# Redesigning an antibody against Prp

The target is the ribosomal processing cysteine protease Prp: MVEITYREIRNGFELKAEGHCRYAEKGKDIACAGVSTLIVALAKTLEENENKLKIPALIIVEDGYALICAYPKKRYYKEIASAFETVKQGVSWLSEEFEKNVKKLF

The starting antibody Fv, numbered sequentially along its heavy (H:) and light (L:) chains, is: VH: EVQLVESGGGLVQPGGSLRLSCAASGFTFSSYYMSWVRQAPGKGPEWVANIQPRPNYIHYVDSVKGRFTISRDNAKNSLYLQMNSLRAEDTAVYYCARVIVEDLYLDYWGQGTLVTVSS VL: DIQMTQSPSSLSASVGDRVTVTCRASEFFDDDFNWYQQKPGKAPKVLIYAASNLESGVPSRFSGSGSGTDFTLTISSLQPEDFATYYCQQFEGNEQTFGQGTKLEIK

Backbone model:
């Protein structure tokens, strides 16, 4: 089970992913691949848009753990929020399609 | 209570090296961005370097690039500044400081450690 | 290169006076702009963050204002403990720039 949390924090956004897909088999775990793709896409988007952030995003990606925090400049707040919203929608879809593997906690 | 305690300052000749340490307590050190800020005698503060909680991004003021290295050990609640190829203009009190990244300011500063670079 | 220019460089005032210190940035910024107080032999201490927000434990006689390139720190009624040097600071990205300071002295 991979559990995903999201919070709007003071002046920023936090996305966290913890755990492993227990029903994942070698080369057949679509749910884990989907979560990993969403995490990497968000991380790369924030890296490419560093100039729109108050400070470079905190990006931690490790085995069984990911944390992404971003603090957008005021004039880019909605733009960065949309990047997180896209990932939230992807996580929501995965939690419905793969409910035994992905749990949405937001 | 938040505490930041710098150490490792002293007198060194030009071209020498020093390593500064900052011991942190009273907060979750591994969750905070940290800075080194220096202040030459009779001058205002000058930012030296920033480091993220996990050091994916490290930034230096131009005058110290290639000579100074900021690092941290989250297990020991410690921040470090390795200073190489020291010059007279590096003479200052060196502070470690905690960054409140949500609003971009330094809410706690240590007492400072004096570095004197002189023949 | 971002430059922060404070005015005045020094100021003499009496207990009970209202004083204003200004800081001008060489470039336009949002409100990521701070004020610090420093007494001799001590580290700087934050007073105001994000242009106008008072740090916890700082007396309400301190206030900050401004936007863009021009920022002010105001002390509405000076107390004996307010005689110190005041620094403005801004962050841009992962970088920080401080002003040269304004020394507030007793008249």
């Amino acid at each position: 089970m991979v559990e995903i949390t999201y919070r709007e924090i003071r002046n920023g956004f936090e996305l966290k992913a913890e755990g492993h897909c227990r029903y994942a088999e070698k080369g057949k775990d679509i749910a884990c691949a989907g979560v990993s793709t969403l995490i990497v896409a968000l991380a790369k988007t924030l890296e490419e848009n560093e100039n729109k952030l108050k400070i470079p995003a905190l990006i931690i990606v490790e085995d069984g753990y990911a944390l992404i925090c971003a603090y957008p400049k005021k004039r880019y707040y909605k733009e960065i929020a949309s990047a997180f919203e896209t990932v939230k929608q992807g996580v929501s879809w995965l939690s419905e399609e793969f409910e035994k593997n992905v749990k949405k906690l937001f | 209570e938040v505490q930041l305690v710098e150490s490792g300052g002293g007198l060194v000749q030009p071209g020498g090296s020093l390593r500064l340490s900052c011991a942190a307590s009273g907060f979750t050190f591994s969750s905070y961005y940290m800075s080194w800020v220096r202040q030459a005698p009779g001058k205002g503060p000058e930012w030296v370097a920033n480091i993220q909680p996990r050091p994916n991004y490290i930034h230096y003021v131009d005058s110290v690039k290639g000579r100074f290295t900021i690092s941290r050990d989250n297990a020991k609640n410690s921040l470090y500044l390795q200073m190489n190829s020291l010059r007279a203009e590096d003479t200052a009190v060196y502070y470690c400081a905690r960054v409140i990244v949500e609003d971009l300011y330094l809410d706690y500063w240590g007492q400072g450690t004096l570095v004197t670079v002189s023949s | 290169d971002i430059q922060m220019t404070q005015s005045p460089s020094s100021l003499s005032a009496s207990v009970g006076d209202r004083v204003t210190v200004t800081c001008r940035a060489s470039e336009f910024f949002d409100d990521d702009f701070n004020w610090y107080q420093q007494k001799p032999g001590k580290a700087p201490k934050v007073l105001i963050y994000a242009a106008s927000n008072l740090e916890s434990g700082v007396p309400s006689r301190f206030s900050g204002s401004g936007s863009g390139t021009d920022f002010t720190l105001t002390i509405s009624s000076l107390q004996p403990e307010d005689f110190a040097t005041y620094y403005c600071q801004q962050f841009e990205g992962n970088e920080q720039t401080f002003g040269q300071g304004t020394k507030l002295e007793i008249k």

Every structure and outcome here is computed, and none is measured.

## H:Y57L and L:D31L

H:Y57 rests on the target's P56 (target residues carry no prefix), and L:D31 forms a salt bridge with K74. Do two leucines disrupt association? No, predicted association is about the same, so the start remains the working design.

H:L57 only brushes P56 and A57, while L:L31 lies against K54 and K73. The new packing may offset lost salt bridges to K74 and K54.

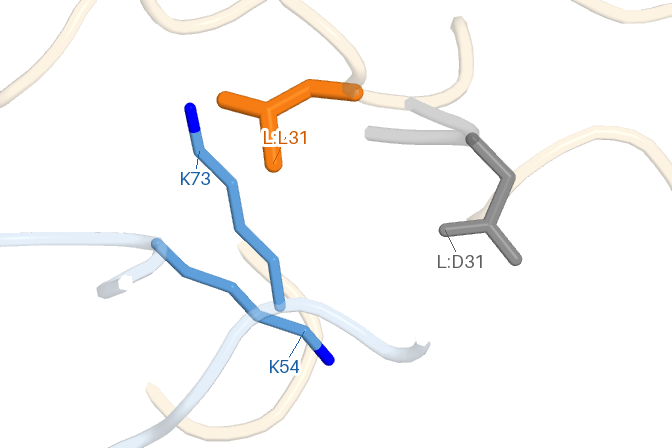
L:D31L near K54 and K73, old binder overlaid on the new pose, with the old side chain gray, the new orange and the target blue. Dashes in these pictures mark polar contacts in a single prediction; the text goes by what most predictions agree on, which may be fewer bonds.

## L:D30E and L:N94A

L:D30 pairs with R75, and L:N94 sits against I55 and P56. True or false: these swaps strengthen binding. True, predicted binding improves, and both are kept.

L:E30 retains the salt bridge, packs against K73 and K74, and hydrogen-bonds to the backbone of K74 and R75. Glutamate's extra reach probably suits this basic loop, though L:A94, now just grazing P56, may contribute.

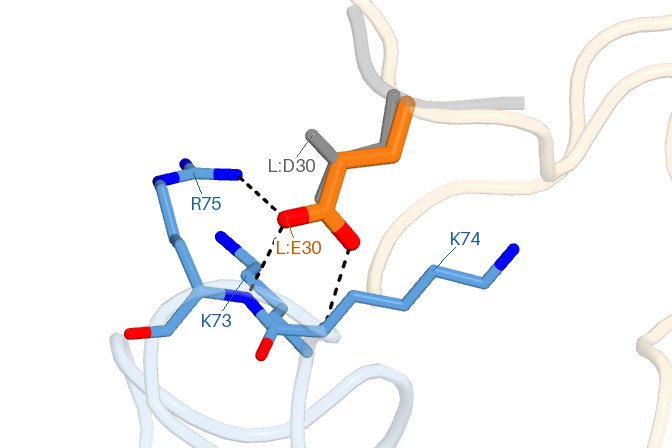
L:D30E beside K73, K74 and R75.

## H:P53W and H:V101L

H:P53 skims L58, and H:V101 nestles against I55 and Y71. Does this design at least match the working design? No, it is predicted to fall far short.

No reliable pose emerges. Either larger side chain might crowd the interface.

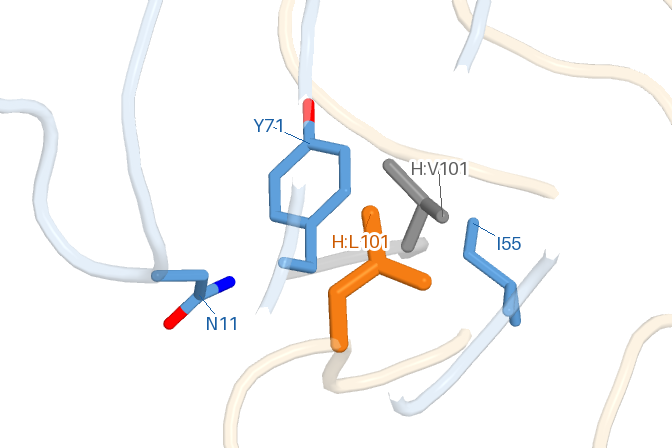
H:V101L with N11, I55 and Y71.

## H:H59R, H:I100R and L:E92A

H:H59 grazes P56, H:I100 grazes R10, and L:E92 pairs with K73. Are these swaps a help, a hindrance or neither? A predicted hindrance.

H:R59 gains a salt bridge to E50, but H:R100 finds no steady partner, and the bridges to K73 and R75 disappear. A more positive binder probably suits this basic surface poorly.

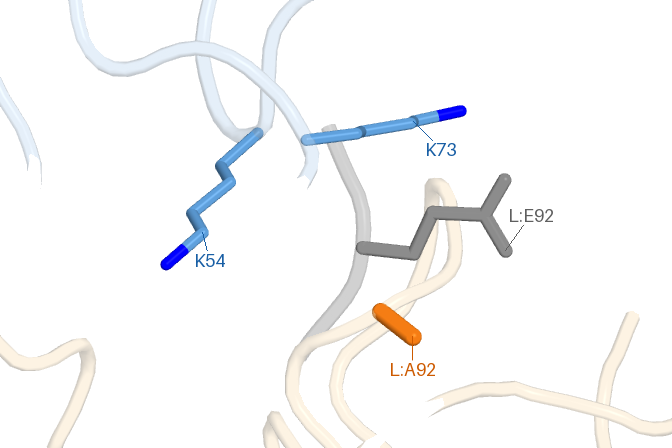
L:E92A near K54 and K73.

## L:G93I and L:A94S

L:G93 makes a backbone-to-backbone hydrogen bond with K54, and L:A94 brushes P56. Do the swaps disrupt association? Yes, modelled association suffers badly.

The binder cannot be placed confidently. Isoleucine may prevent the close backbone approach that glycine allows.

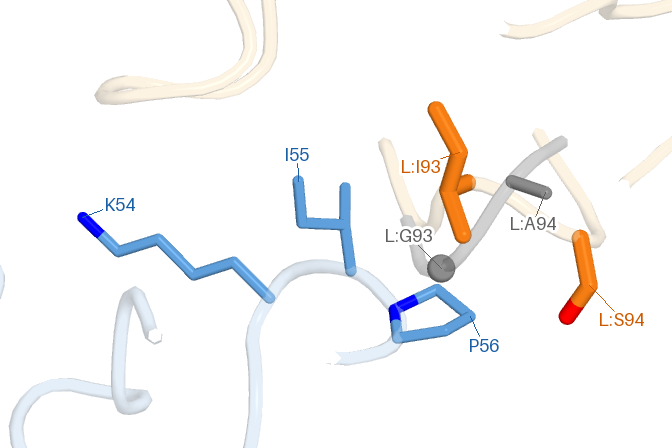
L:G93I and L:A94S beside K54, I55 and P56.

## H:R54N and L:E95V

H:R54 lies on I60 and pairs with E62, while L:E95 has no lasting contact. True or false: these swaps strengthen binding. False; predicted binding is essentially unchanged, and the working design stays.

H:N54 hydrogen-bonds to the I59 backbone, perhaps compensating for the lost salt bridge.

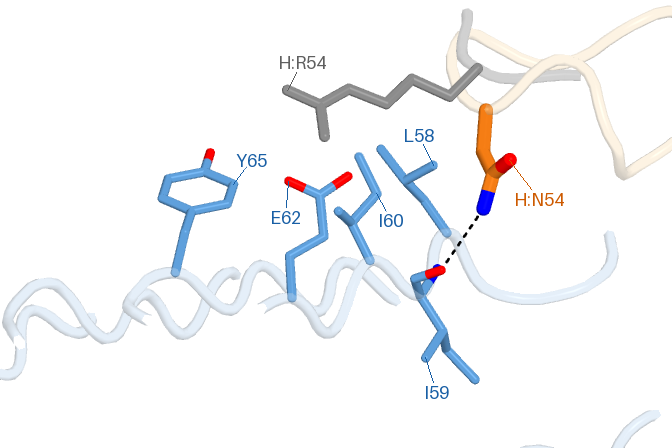
H:R54N near I59, I60 and E62.

## H:R54N, H:P55G and L:E95V

The same pair returns with a swap at H:P55, which has no steady target contact. Is this design at least as good as the working design? Yes, it is predicted to surpass it, and all three swaps carry forward.

H:N54 rests on I60, and H:Y33 gains a hydrogen bond to the P56 backbone. Only H:P55G separates this design from the previous one. The glycine has no target partner, so it may work by letting CDR-H2 settle differently.

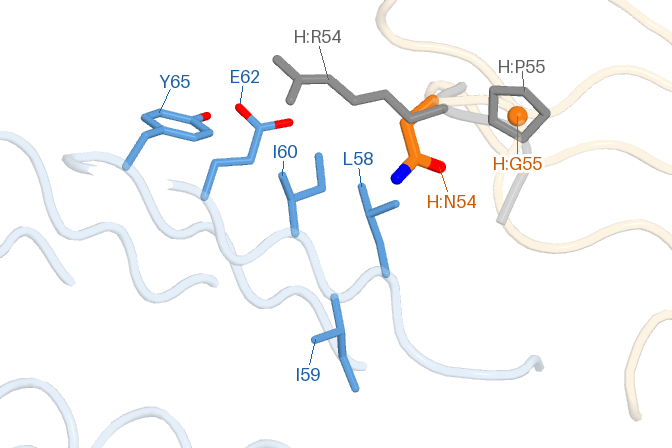
H:R54N and H:P55G near I59, I60 and E62.

## H:L104F and L:E92W

H:L104 packs against K54 and I55, and L:E92 forms a salt bridge with K73. Do aromatic replacements help, hinder or neither? They hinder predicted binding.

H:F104 additionally reaches Y71, and L:W92 still touches K73 but cannot pair with its charge. Extra bulk seems a poor trade for that bridge.

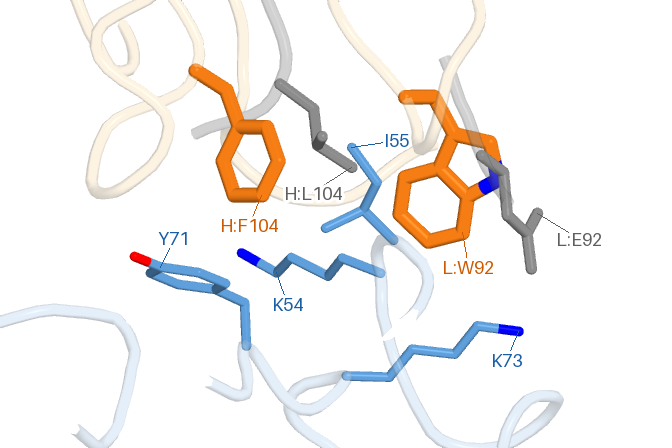
H:L104F and L:E92W among K54, I55, Y71 and K73.

## H:Y33K, H:Y57W and H:I100T

H:Y33 lies against I55 and hydrogen-bonds to the P56 backbone. H:Y57 rests on P56, and H:I100 skims R10. Do these swaps disrupt association? Yes, severely, in the prediction.

There is no trustworthy pose, but replacing a ring with a charge beside hydrophobic I55 is a plausible cause.

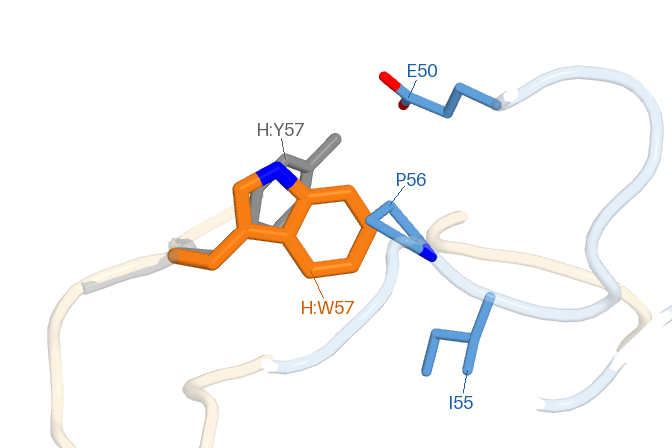
H:Y57W overlaid on the earlier pose, with E50, I55 and P56.

## H:I100L and L:F91D

H:I100 lightly touches R10, as L:F91 does I55. True or false: these swaps strengthen binding. False; predicted binding gets much weaker.

Neither new residue holds a target contact, and light-chain bonds rearrange around K54, K74 and R75. The phenylalanine may support the loops in a way aspartate cannot.

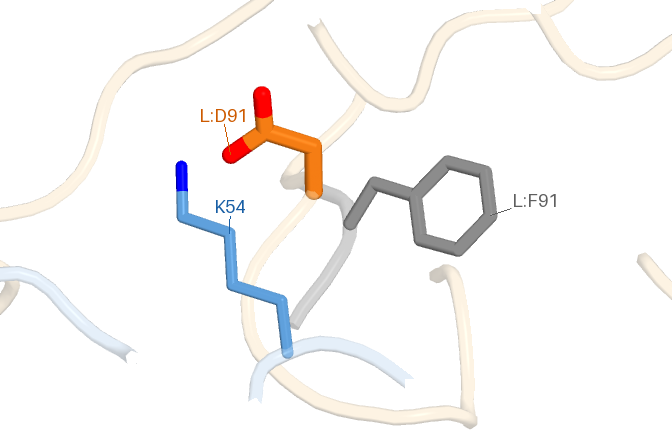
L:F91D near K54, old binder overlaid on the new pose.

## H:P53L and L:A94D

H:P53 sits on L58, and L:A94 grazes P56. Does this design hold level with the working design? No, predicted binding falls short.

H:L53 keeps the L58 contact and L:D94 presses against I55 and P56, while H:Y33 loses its hydrogen bond. A carboxylate probably sits badly on this nonpolar patch.

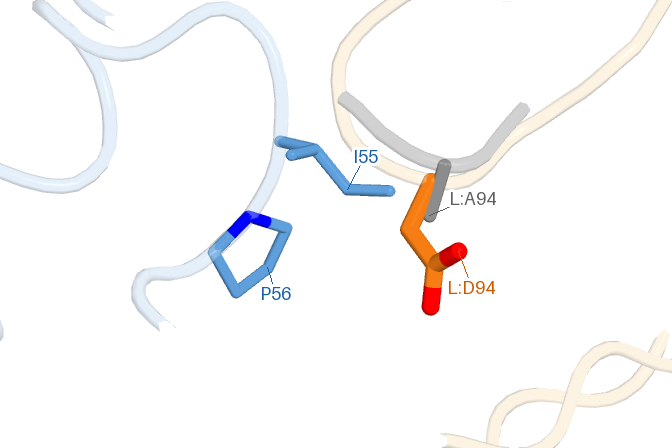
L:A94D beside I55 and P56.

## H:Y33E, L:E92Y and L:A94N

H:Y33 holds I55 and the P56 backbone, L:E92 pairs with K73, and L:A94 skims P56. Help, hindrance or neither? A large predicted hindrance.

No dependable pose results. Removing both the ring at I55 and the charge at K73 may be responsible.

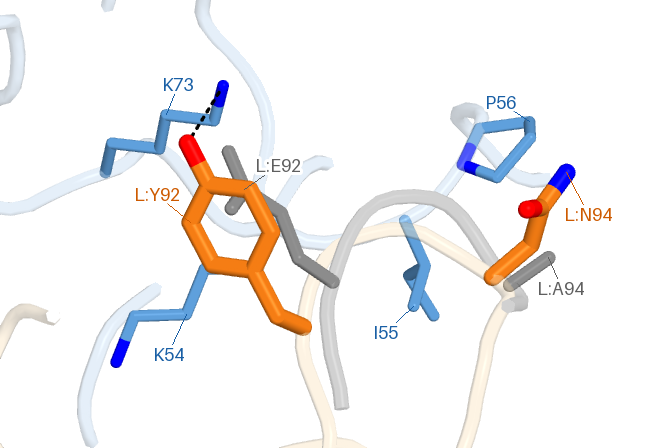
L:E92Y and L:A94N with K54, I55, P56 and K73.

## H:Y57V and H:I100W

H:Y57 leans on P56, and H:I100 brushes R10. Do these swaps disrupt association? No, computed association is about the same, and the working design stands.

Neither replacement makes a steady contact, suggesting that both positions are peripheral.

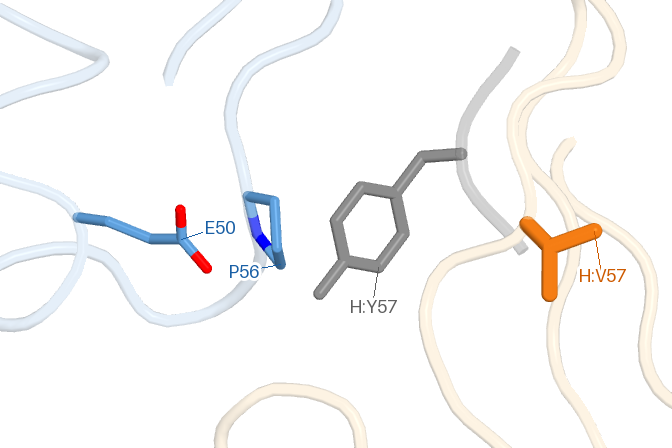
H:Y57V near E50 and P56.

## H:N54R and L:A94N

H:N54 rests on I60, and L:A94 grazes P56. True or false: restoring the starting residues strengthens binding. False; predicted binding weakens.

H:R54 regains its bridge to E62, and L:N94 again meets I55 and P56. These added contacts do not explain the decline.

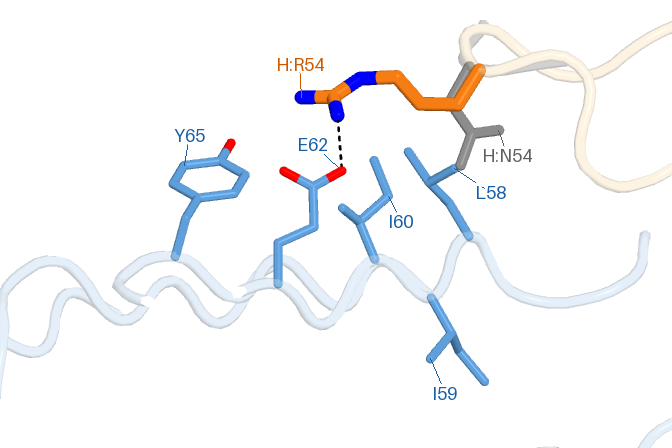
H:N54R beside I60 and E62.

## H:Y57L, H:D103H and H:L104V

H:Y57 touches P56, H:D103 pairs with R10 and hydrogen-bonds to N11, and H:L104 covers K54 and I55. Does this design clear the working design's bar? No, it is predicted to fall below it.

H:L57 still meets P56, but H:H103 offers R10 only a hydrogen bond, H:V104 misses I55, and the loop's bonds to N11 vanish. A loosened CDR-H3 is the likely cost.

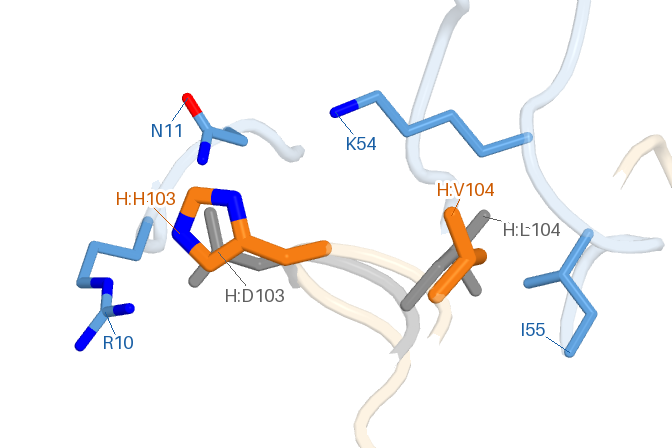
H:D103H and H:L104V with R10, N11, K54 and I55.

## H:Y33V and L:D31R

H:Y33 engages I55 and P56, and L:D31 pairs with K74. Do these swaps help, hinder or neither? They greatly hinder predicted binding.

The pose is uncertain. Valine lacks tyrosine's reach and hydroxyl, and arginine may repel K74, so either could be at fault.

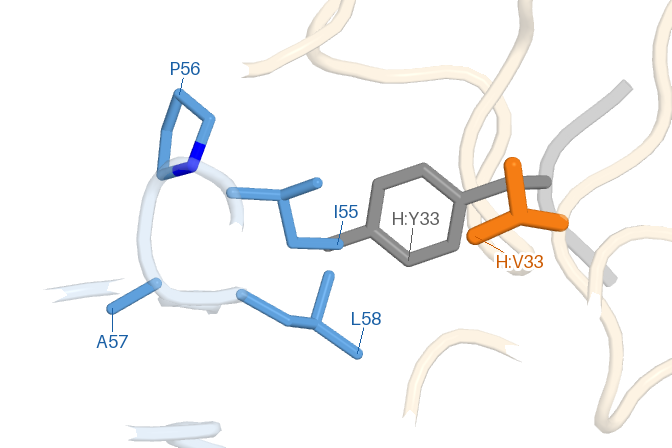
H:Y33V near I55, P56, A57 and L58.

## L:F29I and L:F33L

Neither of these CDR-L1 phenylalanines steadily contacts the target. Does shrinking them disrupt association? No, predicted association is promoted, and both swaps are kept.

The new residues also lack target contacts. L:D32 gains packing and a salt bridge with K54, while H:Y33's hydrogen bond and L:E92's bridge disappear. The loop may be repacking, but the contacts alone do not explain the gain.

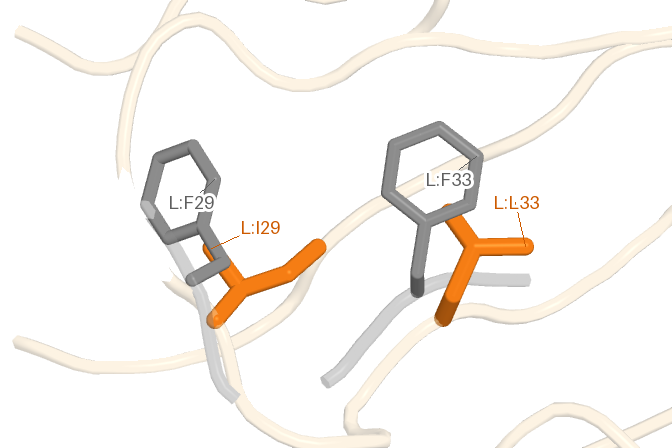
L:F29I and L:F33L, with no target residue close enough to draw.

## H:L104G and L:F28Y

H:L104 lies against K54 and I55, and L:F28 against R75. Does this design at least equal the working design? No, its predicted binding is weaker.

L:Y28 keeps the R75 contact, while H:G104 loses touch with the target. The missing leucine is the likelier cause.

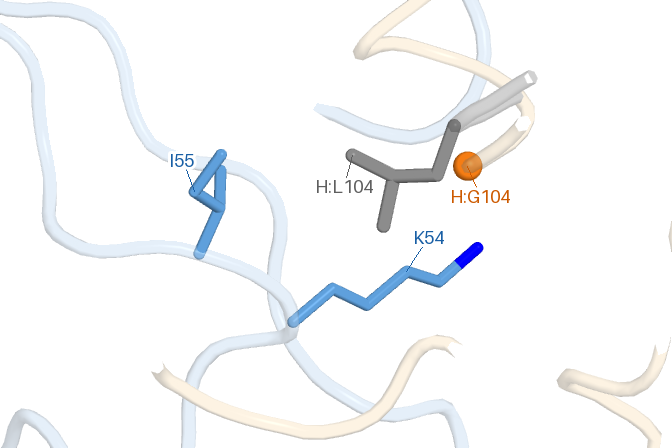
H:L104G beside K54 and I55.

## The resulting design

The best design carries H:R54N, H:P55G, L:F29I, L:D30E, L:F33L, L:N94A and L:E95V. It has a confidently modelled interface and is predicted to bind far better than the start.

Its sequence is: VH: EVQLVESGGGLVQPGGSLRLSCAASGFTFSSYYMSWVRQAPGKGPEWVANIQPNGNYIHYVDSVKGRFTISRDNAKNSLYLQMNSLRAEDTAVYYCARVIVEDLYLDYWGQGTLVTVSS VL: DIQMTQSPSSLSASVGDRVTVTCRASEFIEDDLNWYQQKPGKAPKVLIYAASNLESGVPSRFSGSGSGTDFTLTISSLQPEDFATYYCQQFEGAVQTFGQGTKLEIK

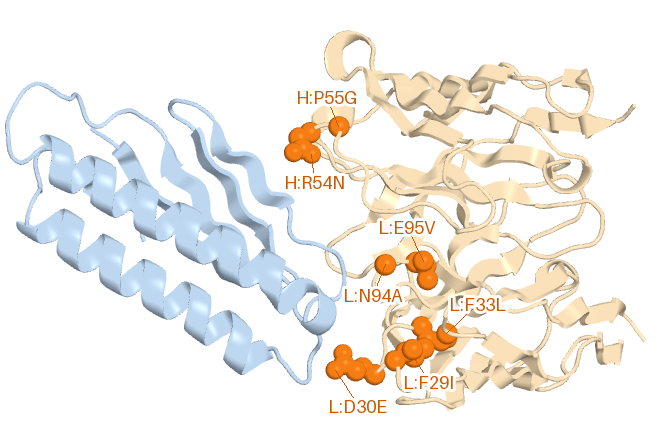
The whole complex, target pale blue and binder pale orange, with changed side chains as orange spheres.

## What Prp wants from a binder

Because swaps come in groups, these preferences are inferences. The predictions favor acidic side chains facing the target's basic loops: glutamate at L:30 for K73 to R75, and aspartates at L:31, L:32 and H:103 for K74, K54 and R10 respectively. They also favor keeping L:E92 beside K73.

Around I55 and Y71, they favor the hydrophobic packing of H:Y33, H:V101, H:L104 and L:F91, with H:P53 and H:N54 lying along L58 and I60. Small residues suit L:93, whose backbone meets K54, and neighboring L:94. Away from direct contact, glycine at H:55 and smaller hydrophobic residues at L:29 and L:33 appear useful, while H:57 and H:100 tolerate some variety.

The predictions argue against adding positive charge near the basic loops, placing charges beside I55 and P56, and enlarging or trimming the central hydrophobic residues. Extra contacts alone do not guarantee better predicted binding.